The target was the ATP synthase epsilon chain of Aquifex aeolicus: MIQVEIVSPQGMVYSGEVESVNVPTVEGEVGILENHMYLMTLLKPGLVYFNGDDKNGIAVTYGVLDVTPQKVLILAEEAYEVGKLPPASKLKEEFEEAVKKMATAQTMEELKEWEKEAEKARTLLELVEKYR

The starting nanobody, numbered sequentially, was: EVQLVESGGGLVQPGGSLRLSCAASGFTSGIYLMGWFRQAPGQEREFVALINLRSGSTDYSDSARGRFTISRDNAKNTVYLQMNSLKPEDTGVYFCAATFLRSSRDPEYYFYWGQGTQVTVSS

The two are predicted to dock like this:
Amino acid sequence: MIQVEIVSPQGMVYSGEVESVNVPTVEGEVGILENHMYLMTLLKPGLVYFNGDDKNGIAVTYGVLDVTPQKVLILAEEAYEVGKLPPASKLKEEFEEAVKKMATAQTMEELKEWEKEAEKARTLLELVEKYR
Amino acid sequence: EVQLVESGGGLVQPGGSLRLSCAASGFTSGIYLMGWFRQAPGQEREFVALINLRSGSTDYSDSARGRFTISRDNAKNTVYLQMNSLKPEDTGVYFCAATFLRSSRDPEYYFYWGQGTQVTVSS
Repeated sequence: MIQVEIVSPQGMVYSGEVESVNVPTVEGEVGILENHMYLMTLLKPGLVYFNGDDKNGIAVTYGVLDVTPQKVLILAEEAYEVGKLPPASKLKEEFEEAVKKMATAQTMEELKEWEKEAEKARTLLELVEKYR
Repeated sequence: EVQLVESGGGLVQPGGSLRLSCAASGFTSGIYLMGWFRQAPGQEREFVALINLRSGSTDYSDSARGRFTISRDNAKNTVYLQMNSLKPEDTGVYFCAATFLRSSRDPEYYFYWGQGTQVTVSS
């Protein structure tokens, strides 16, 4: 069994022991089992799920995955149980605003900021459709 | 804002062919899927075909498979539906639709819609 914690600025979203956990990262989806090594990497928007059950889980946005022998720690800027995702209409509006801002971005830093917002909104909306 | 304009509908005899076109304009850079839905009188809109604008992959309803072909012209930002071997049951209003989601057949998750073009298959 593996100890997993998922934390956002609003508090602890998940704490439990599981056989496996899958985490969306910038390096791709990472599966973590017993006897895991040290790993630290960045999250990207997607679903954290347990024991191979991708029908349930915790949606995360950007943040950090920190794997130690003692536990798997997921620090997310936003995290949602799939039944508590933002409304589809809100996510649609966020996507459209981000794309509009990308079109008028004046620096590479600004462009990348809005690209991240667009990908976040799209990914969360795809999860809303999947788990409706 | 994304705008979609359909054309190519009309009256055709059973067994005939029509080619529908959908031109997209506006802020289209975020669009992943374009597709066609149809609505017969007294029926809900039903999925006909879609194309992924990034990969070129396509998907069809059971009623369309083998008779209809969706394609695109990226240079003109236009999607086509070639409809062959038309049957009276194909009669309805055909709507072009688009979404920024990467996979969906659900009209509720298509956020941009044309006004529709009438297709009538009758002897």

All structures and binding effects were computed from modelled interfaces, not measured.

## Mutant 1

In CDR3, leucine 101 went to arginine and tyrosine 109 to aspartate. Both had rested against target Leu125 and Glu129. The predicted loss was large, and no reliable binding pose emerged. Charged groups probably made poor cover for the hydrophobic Leu125.

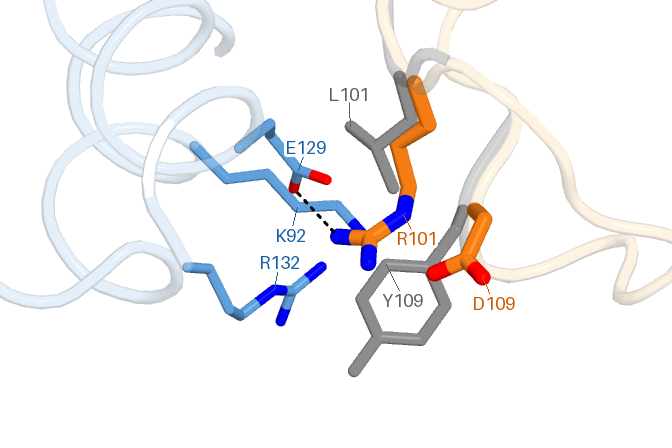
Leucine 101 to arginine and tyrosine 109 to aspartate (old side chains gray, new orange), with target Lys92, Glu129 and Arg132 (blue). Here and below, any dashes link polar atoms that lie close in one sampled model; some don't hold up in repeat predictions, and the text doesn't count them.

## Mutant 2

Serine 103 went to arginine, tyrosine 109 to histidine and tyrosine 112 to glycine. On the target, Ser103 had grazed Glu129, Tyr109 had covered Leu125, and Tyr112 had hydrogen-bonded to Glu96. The mutant ranked far worse. Its placement was uncertain, perhaps because both tyrosines were gone.

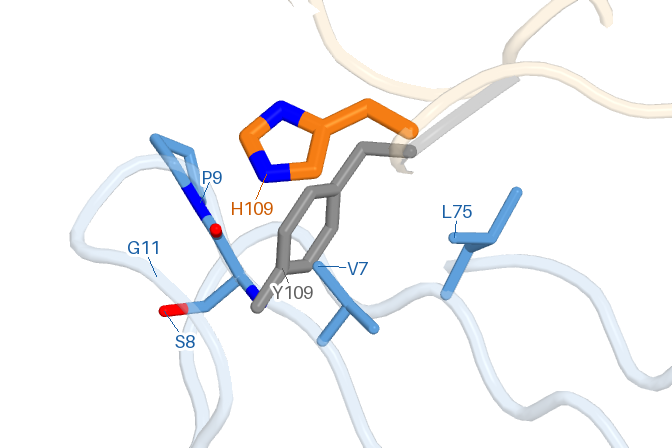
Tyrosine 109 to histidine, overlaid near target Val7, Pro9 and Leu75.

## Mutant 3

Tyrosine 109 to histidine recurred with three CDR1 substitutions: phenylalanine 27 to methionine, glycine 30 to valine and tyrosine 32 to glutamate. Phe27 had touched target Ala103, while Tyr32 and, faintly, Gly30 had met target Arg122. The set was expected to reduce affinity sharply. No dependable pose was available to explain why.

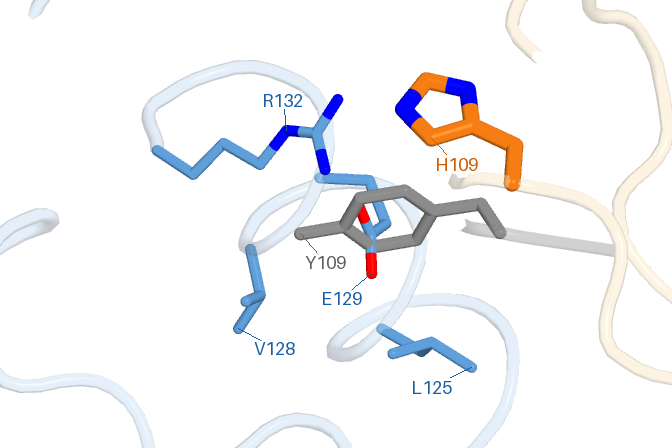
Tyrosine 109 to histidine, with target Leu125, Val128, Glu129 and Arg132.

## Mutant 4

Threonine 99 went to serine, phenylalanine 100 to leucine and aspartate 106 to glutamate. Thr99 had lacked a steady partner, Phe100 had lain against target Lys92, Phe95 and Leu125, and Asp106 had paired with target Arg132. These conservative changes ranked far worse, leaving the pose unresolved. Losing the broad aromatic ring was one plausible cause.

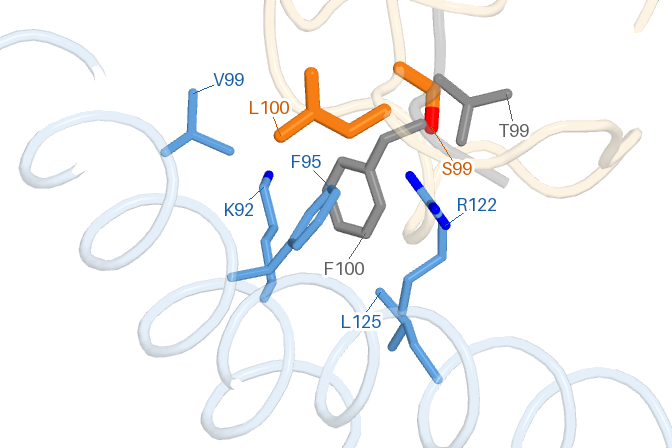
Phenylalanine 100 to leucine and threonine 99 to serine, with target Phe95 and Leu125.

## Mutant 5

Serine 29 and tyrosine 109 both went to phenylalanine. The serine had brushed target Val99, and the tyrosine had contacted target Leu125, Glu129 and Arg132. A predicted gain made this the current lead.

Phe29 reached target Met102, Phe109 added target Val128 to the old contacts, and binder Glu108 gained a salt bridge to Arg132. Extra hydrophobic burial at either site may have helped.

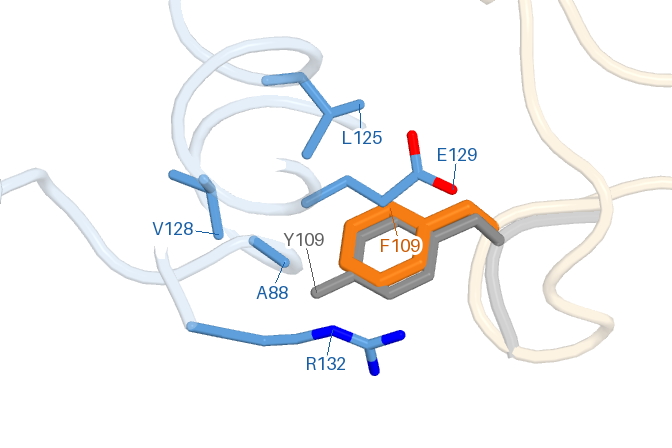
Tyrosine 109 to phenylalanine, with target Leu125, Val128, Glu129 and Arg132.

## Mutant 6

Tyrosine 32 went to aspartate, phenylalanine 100 to tyrosine and serine 104 to threonine. Their target partners had included Arg122, Phe95 and Glu129, respectively. The ranking was essentially unchanged, so the current lead stayed.

Asp32 formed a salt bridge with Arg122, and Thr104 added packing to its Glu129 hydrogen bond. However, Tyr100 lost target Lys92 and Leu125, and binder Arg102 lost its bridge to target Glu119, possibly cancelling those additions.

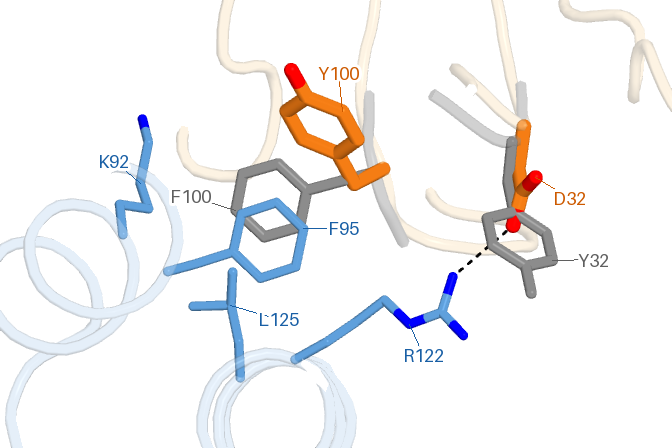
Phenylalanine 100 to tyrosine and tyrosine 32 to aspartate, with target Phe95 and Arg122.

## Mutant 7

Phenylalanine 100, beside target Phe95, went to tyrosine, and proline 107, with no steady contact, to glutamate. This pair ranked worse. Tyr100 hydrogen-bonded to target Glu96, but binder Tyr112 lost its own bond there. Removing the proline may also have loosened CDR3.

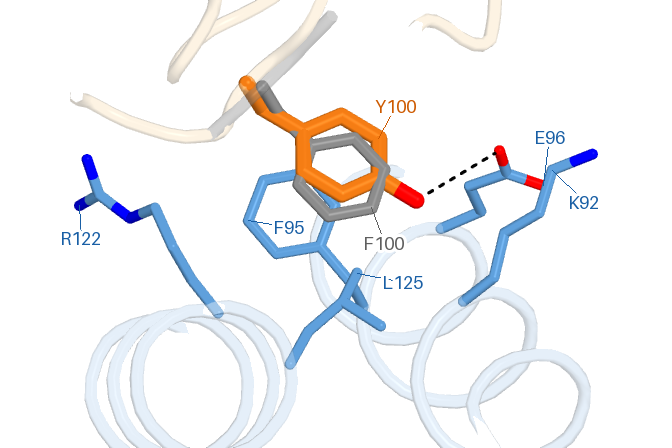
Phenylalanine 100 to tyrosine, with target Phe95, Glu96 and Leu125.

## Mutant 8

Leucine 101 went to lysine and glutamate 108 to glutamine. The leucine had sat against target Leu125, Glu126 and Glu129, and the glutamate had paired with target Arg132. A large predicted loss followed, with no convincing pose. As in mutant 1, a positive charge seemed a poor replacement for leucine despite the nearby acids, though losing Glu108's charge could also have mattered.

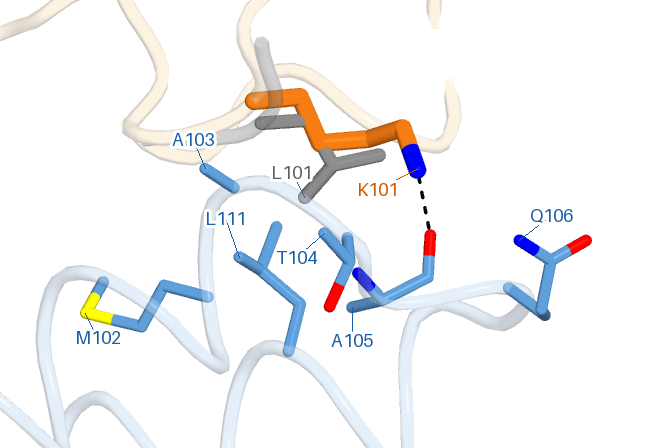
Leucine 101 to lysine, overlaid near target Met102, Gln106 and Leu111.

## Mutant 9

Glycine 30 went to phenylalanine, phenylalanine 100 to tyrosine and aspartate 106 to asparagine. The first two had made backbone hydrogen bonds with target Arg122, while Asp106 had bridged to target Arg132 close to Glu129. The mutant ranked slightly better and became the current lead.

Phe30 covered target Phe95 and Val99, and Tyr100 hydrogen-bonded to target Glu96. Asn106 gave up the salt bridge but probably eased repulsion from Glu129.

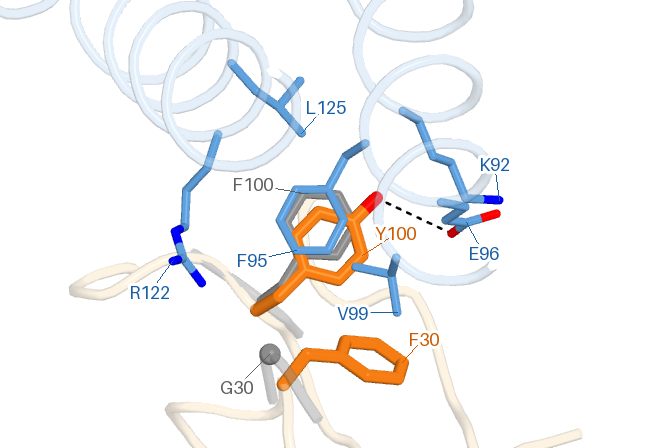
Phenylalanine 100 to tyrosine and glycine 30 to phenylalanine, with target Phe95, Glu96 and Val99.

## Mutant 10

Phenylalanine 29 went to tyrosine, leucine 101 to threonine, and both serine 103 and phenylalanine 109 to asparagine. On the target, Phe29 had touched Val99 and Met102, Ser103 had skimmed Glu129, and the other two had shared Leu125. Predicted affinity fell steeply. The pose was unreliable, plausibly because small polar groups could not bury Leu125.

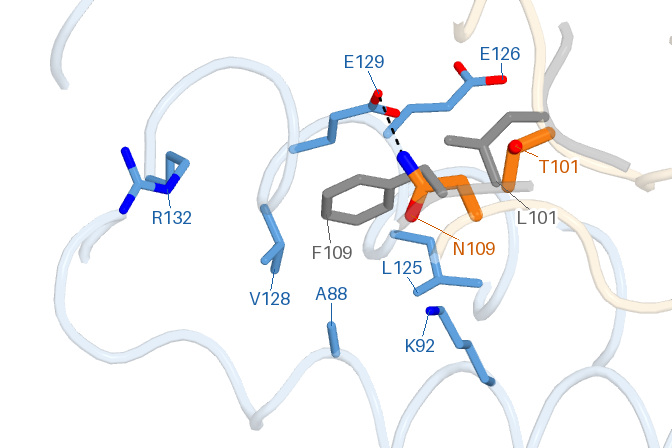
Phenylalanine 109 to asparagine and leucine 101 to threonine, with target Leu125, Val128 and Glu129.

## Mutant 11

Leucine 33 and serine 104 went to threonine, and proline 107 to alanine. Only Ser104 had held a steady target partner, Glu129. The result was a predicted loss. Thr104 kept that hydrogen bond, but binder Phe27 and Phe29 slipped off target Val99. Leu33 or Pro107 may have supported loop shape indirectly.

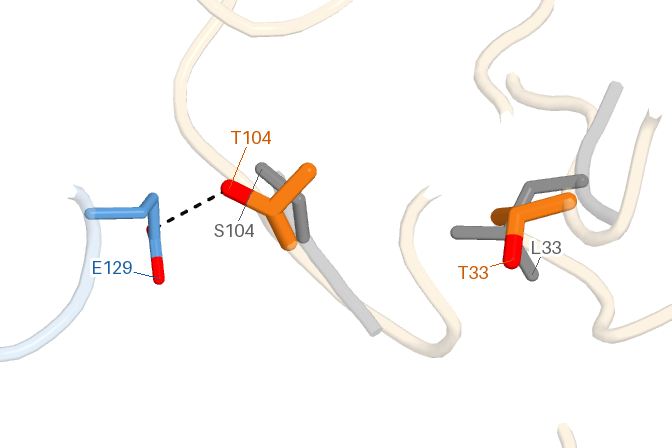
Serine 104 and leucine 33 to threonine, with target Glu129.

## Mutant 12

Phenylalanine 30 to tyrosine and tyrosine 100 to glutamate accompanied tyrosine 32 to aspartate and serine 104 to threonine. Phe30 had contacted target Phe95 and Val99, and Tyr100 had spanned target Phe95, Glu96 and Leu125. This combination ranked far worse.

Tyr30 preserved its contacts, and Asp32 and Thr104 behaved as in mutant 6. Glu100 was the likeliest cause, since it lost Leu125 and put a negative charge beside Glu96.

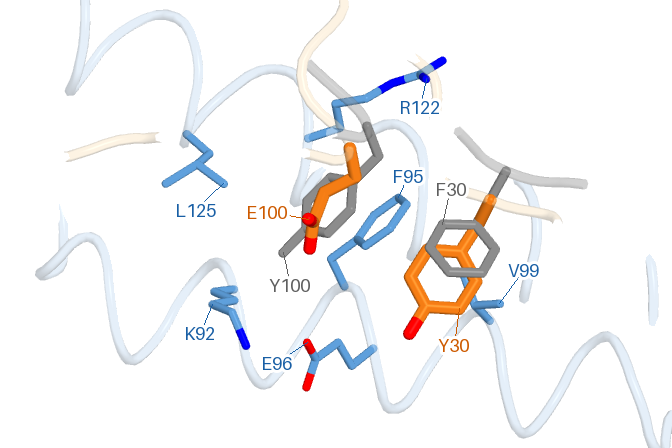
Tyrosine 100 to glutamate and phenylalanine 30 to tyrosine, with target Phe95, Glu96 and Val99.

## Mutant 13

Phenylalanine 30 reverted to glycine, tyrosine 100 to phenylalanine and phenylalanine 109 to tyrosine. Their target contacts had included Val99, Glu96 and Val128, respectively. The reversions were expected to reduce affinity greatly and gave no trustworthy pose. That suggested these residues mattered as a group, without singling one out.

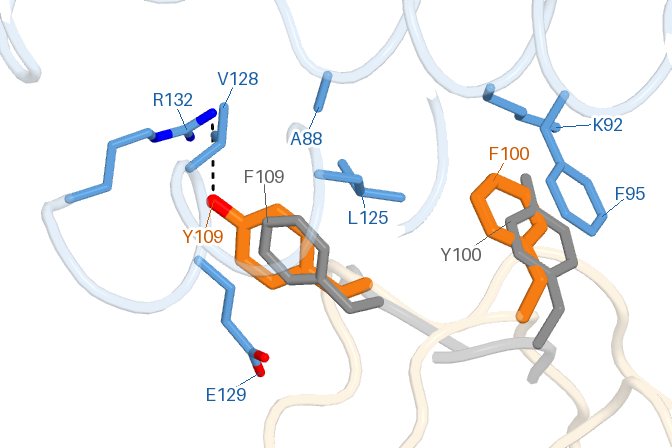
Tyrosine 100 to phenylalanine and phenylalanine 109 to tyrosine, with target Phe95, Leu125 and Val128.

## Mutant 14

Threonine 28 went to isoleucine, tyrosine 32 to aspartate, serine 103 to tyrosine and serine 104 to threonine. Thr28 had made no lasting contact, Tyr32 had leaned on target Arg122, and both serines had been near target Glu129. The set was expected to enhance affinity and became the current lead.

Asp32 paired with Arg122, and Thr104 both hydrogen-bonded to and pressed against Glu129, while Ile28 and Tyr103 added no contacts. Those two interactions may have helped, but they also appeared in mutant 6 without a net gain, so the surrounding sequence probably mattered.

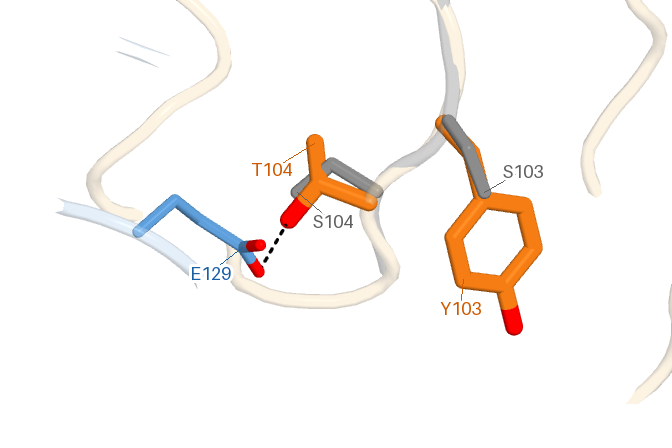
Serine 104 to threonine and serine 103 to tyrosine, with target Glu129.

## Mutant 15

Leucine 101 went to tyrosine, arginine 102 to asparagine, phenylalanine 109 to proline and tyrosine 112 to lysine. On the target, Leu101 and Phe109 had covered Leu125, Arg102 had bridged Glu119 and Glu126, and Tyr112 had bonded to Glu96. The predicted loss was severe. No clear pose remained, probably because several CDR3 anchors changed together.

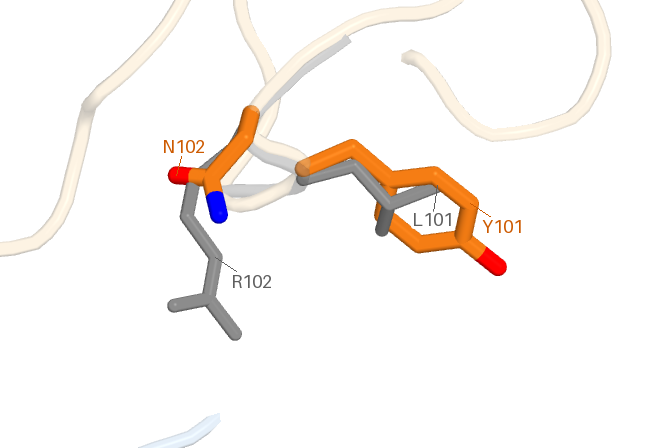
Arginine 102 to asparagine and leucine 101 to tyrosine, with the old and new binders overlaid.

## What the predictions favored

Mutant 14 was best overall and ranked far better than the start, carrying the substitutions of mutants 5 and 9 along with its own: EVQLVESGGGLVQPGGSLRLSCAASGFIFFIDLMGWFRQAPGQEREFVALINLRSGSTDYSDSARGRFTISRDNAKNTVYLQMNSLKPEDTGVYFCAATYLRYTRNPEFYFYWGQGTQVTVSS

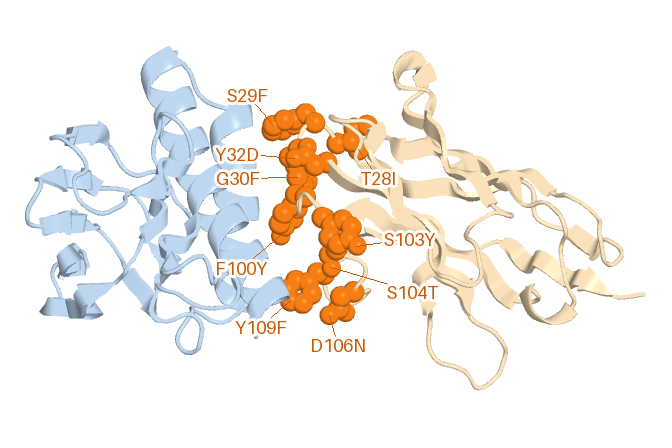
The final complex, with the target pale blue, the binder pale orange and substituted side chains as orange spheres.

The predictions favored hydrophobic cover for the target's helices. Binder Phe27, Phe29 and Phe30 gathered around target Val99, while binder Tyr100, Leu101, Phe109 and Phe111 surrounded target Leu125. An aromatic ring at binder position 100 also reached target Phe95.

Around that core, the favored design matched the target's charged residues. Binder Asp32 and Glu108 paired with target Arg122 and Arg132, and binder Arg102 with target Glu119 and Glu126. Hydrogen bonds ran from binder Tyr100 and Tyr112 to target Glu96, and from binder Thr104 to target Glu129.

The predictions argued against charged or small polar residues at binder positions 101 and 109, a non-aromatic residue at 100, and replacing Pro107 or Tyr112. Every mutant combined substitutions, so these preferences for single positions remained inferences.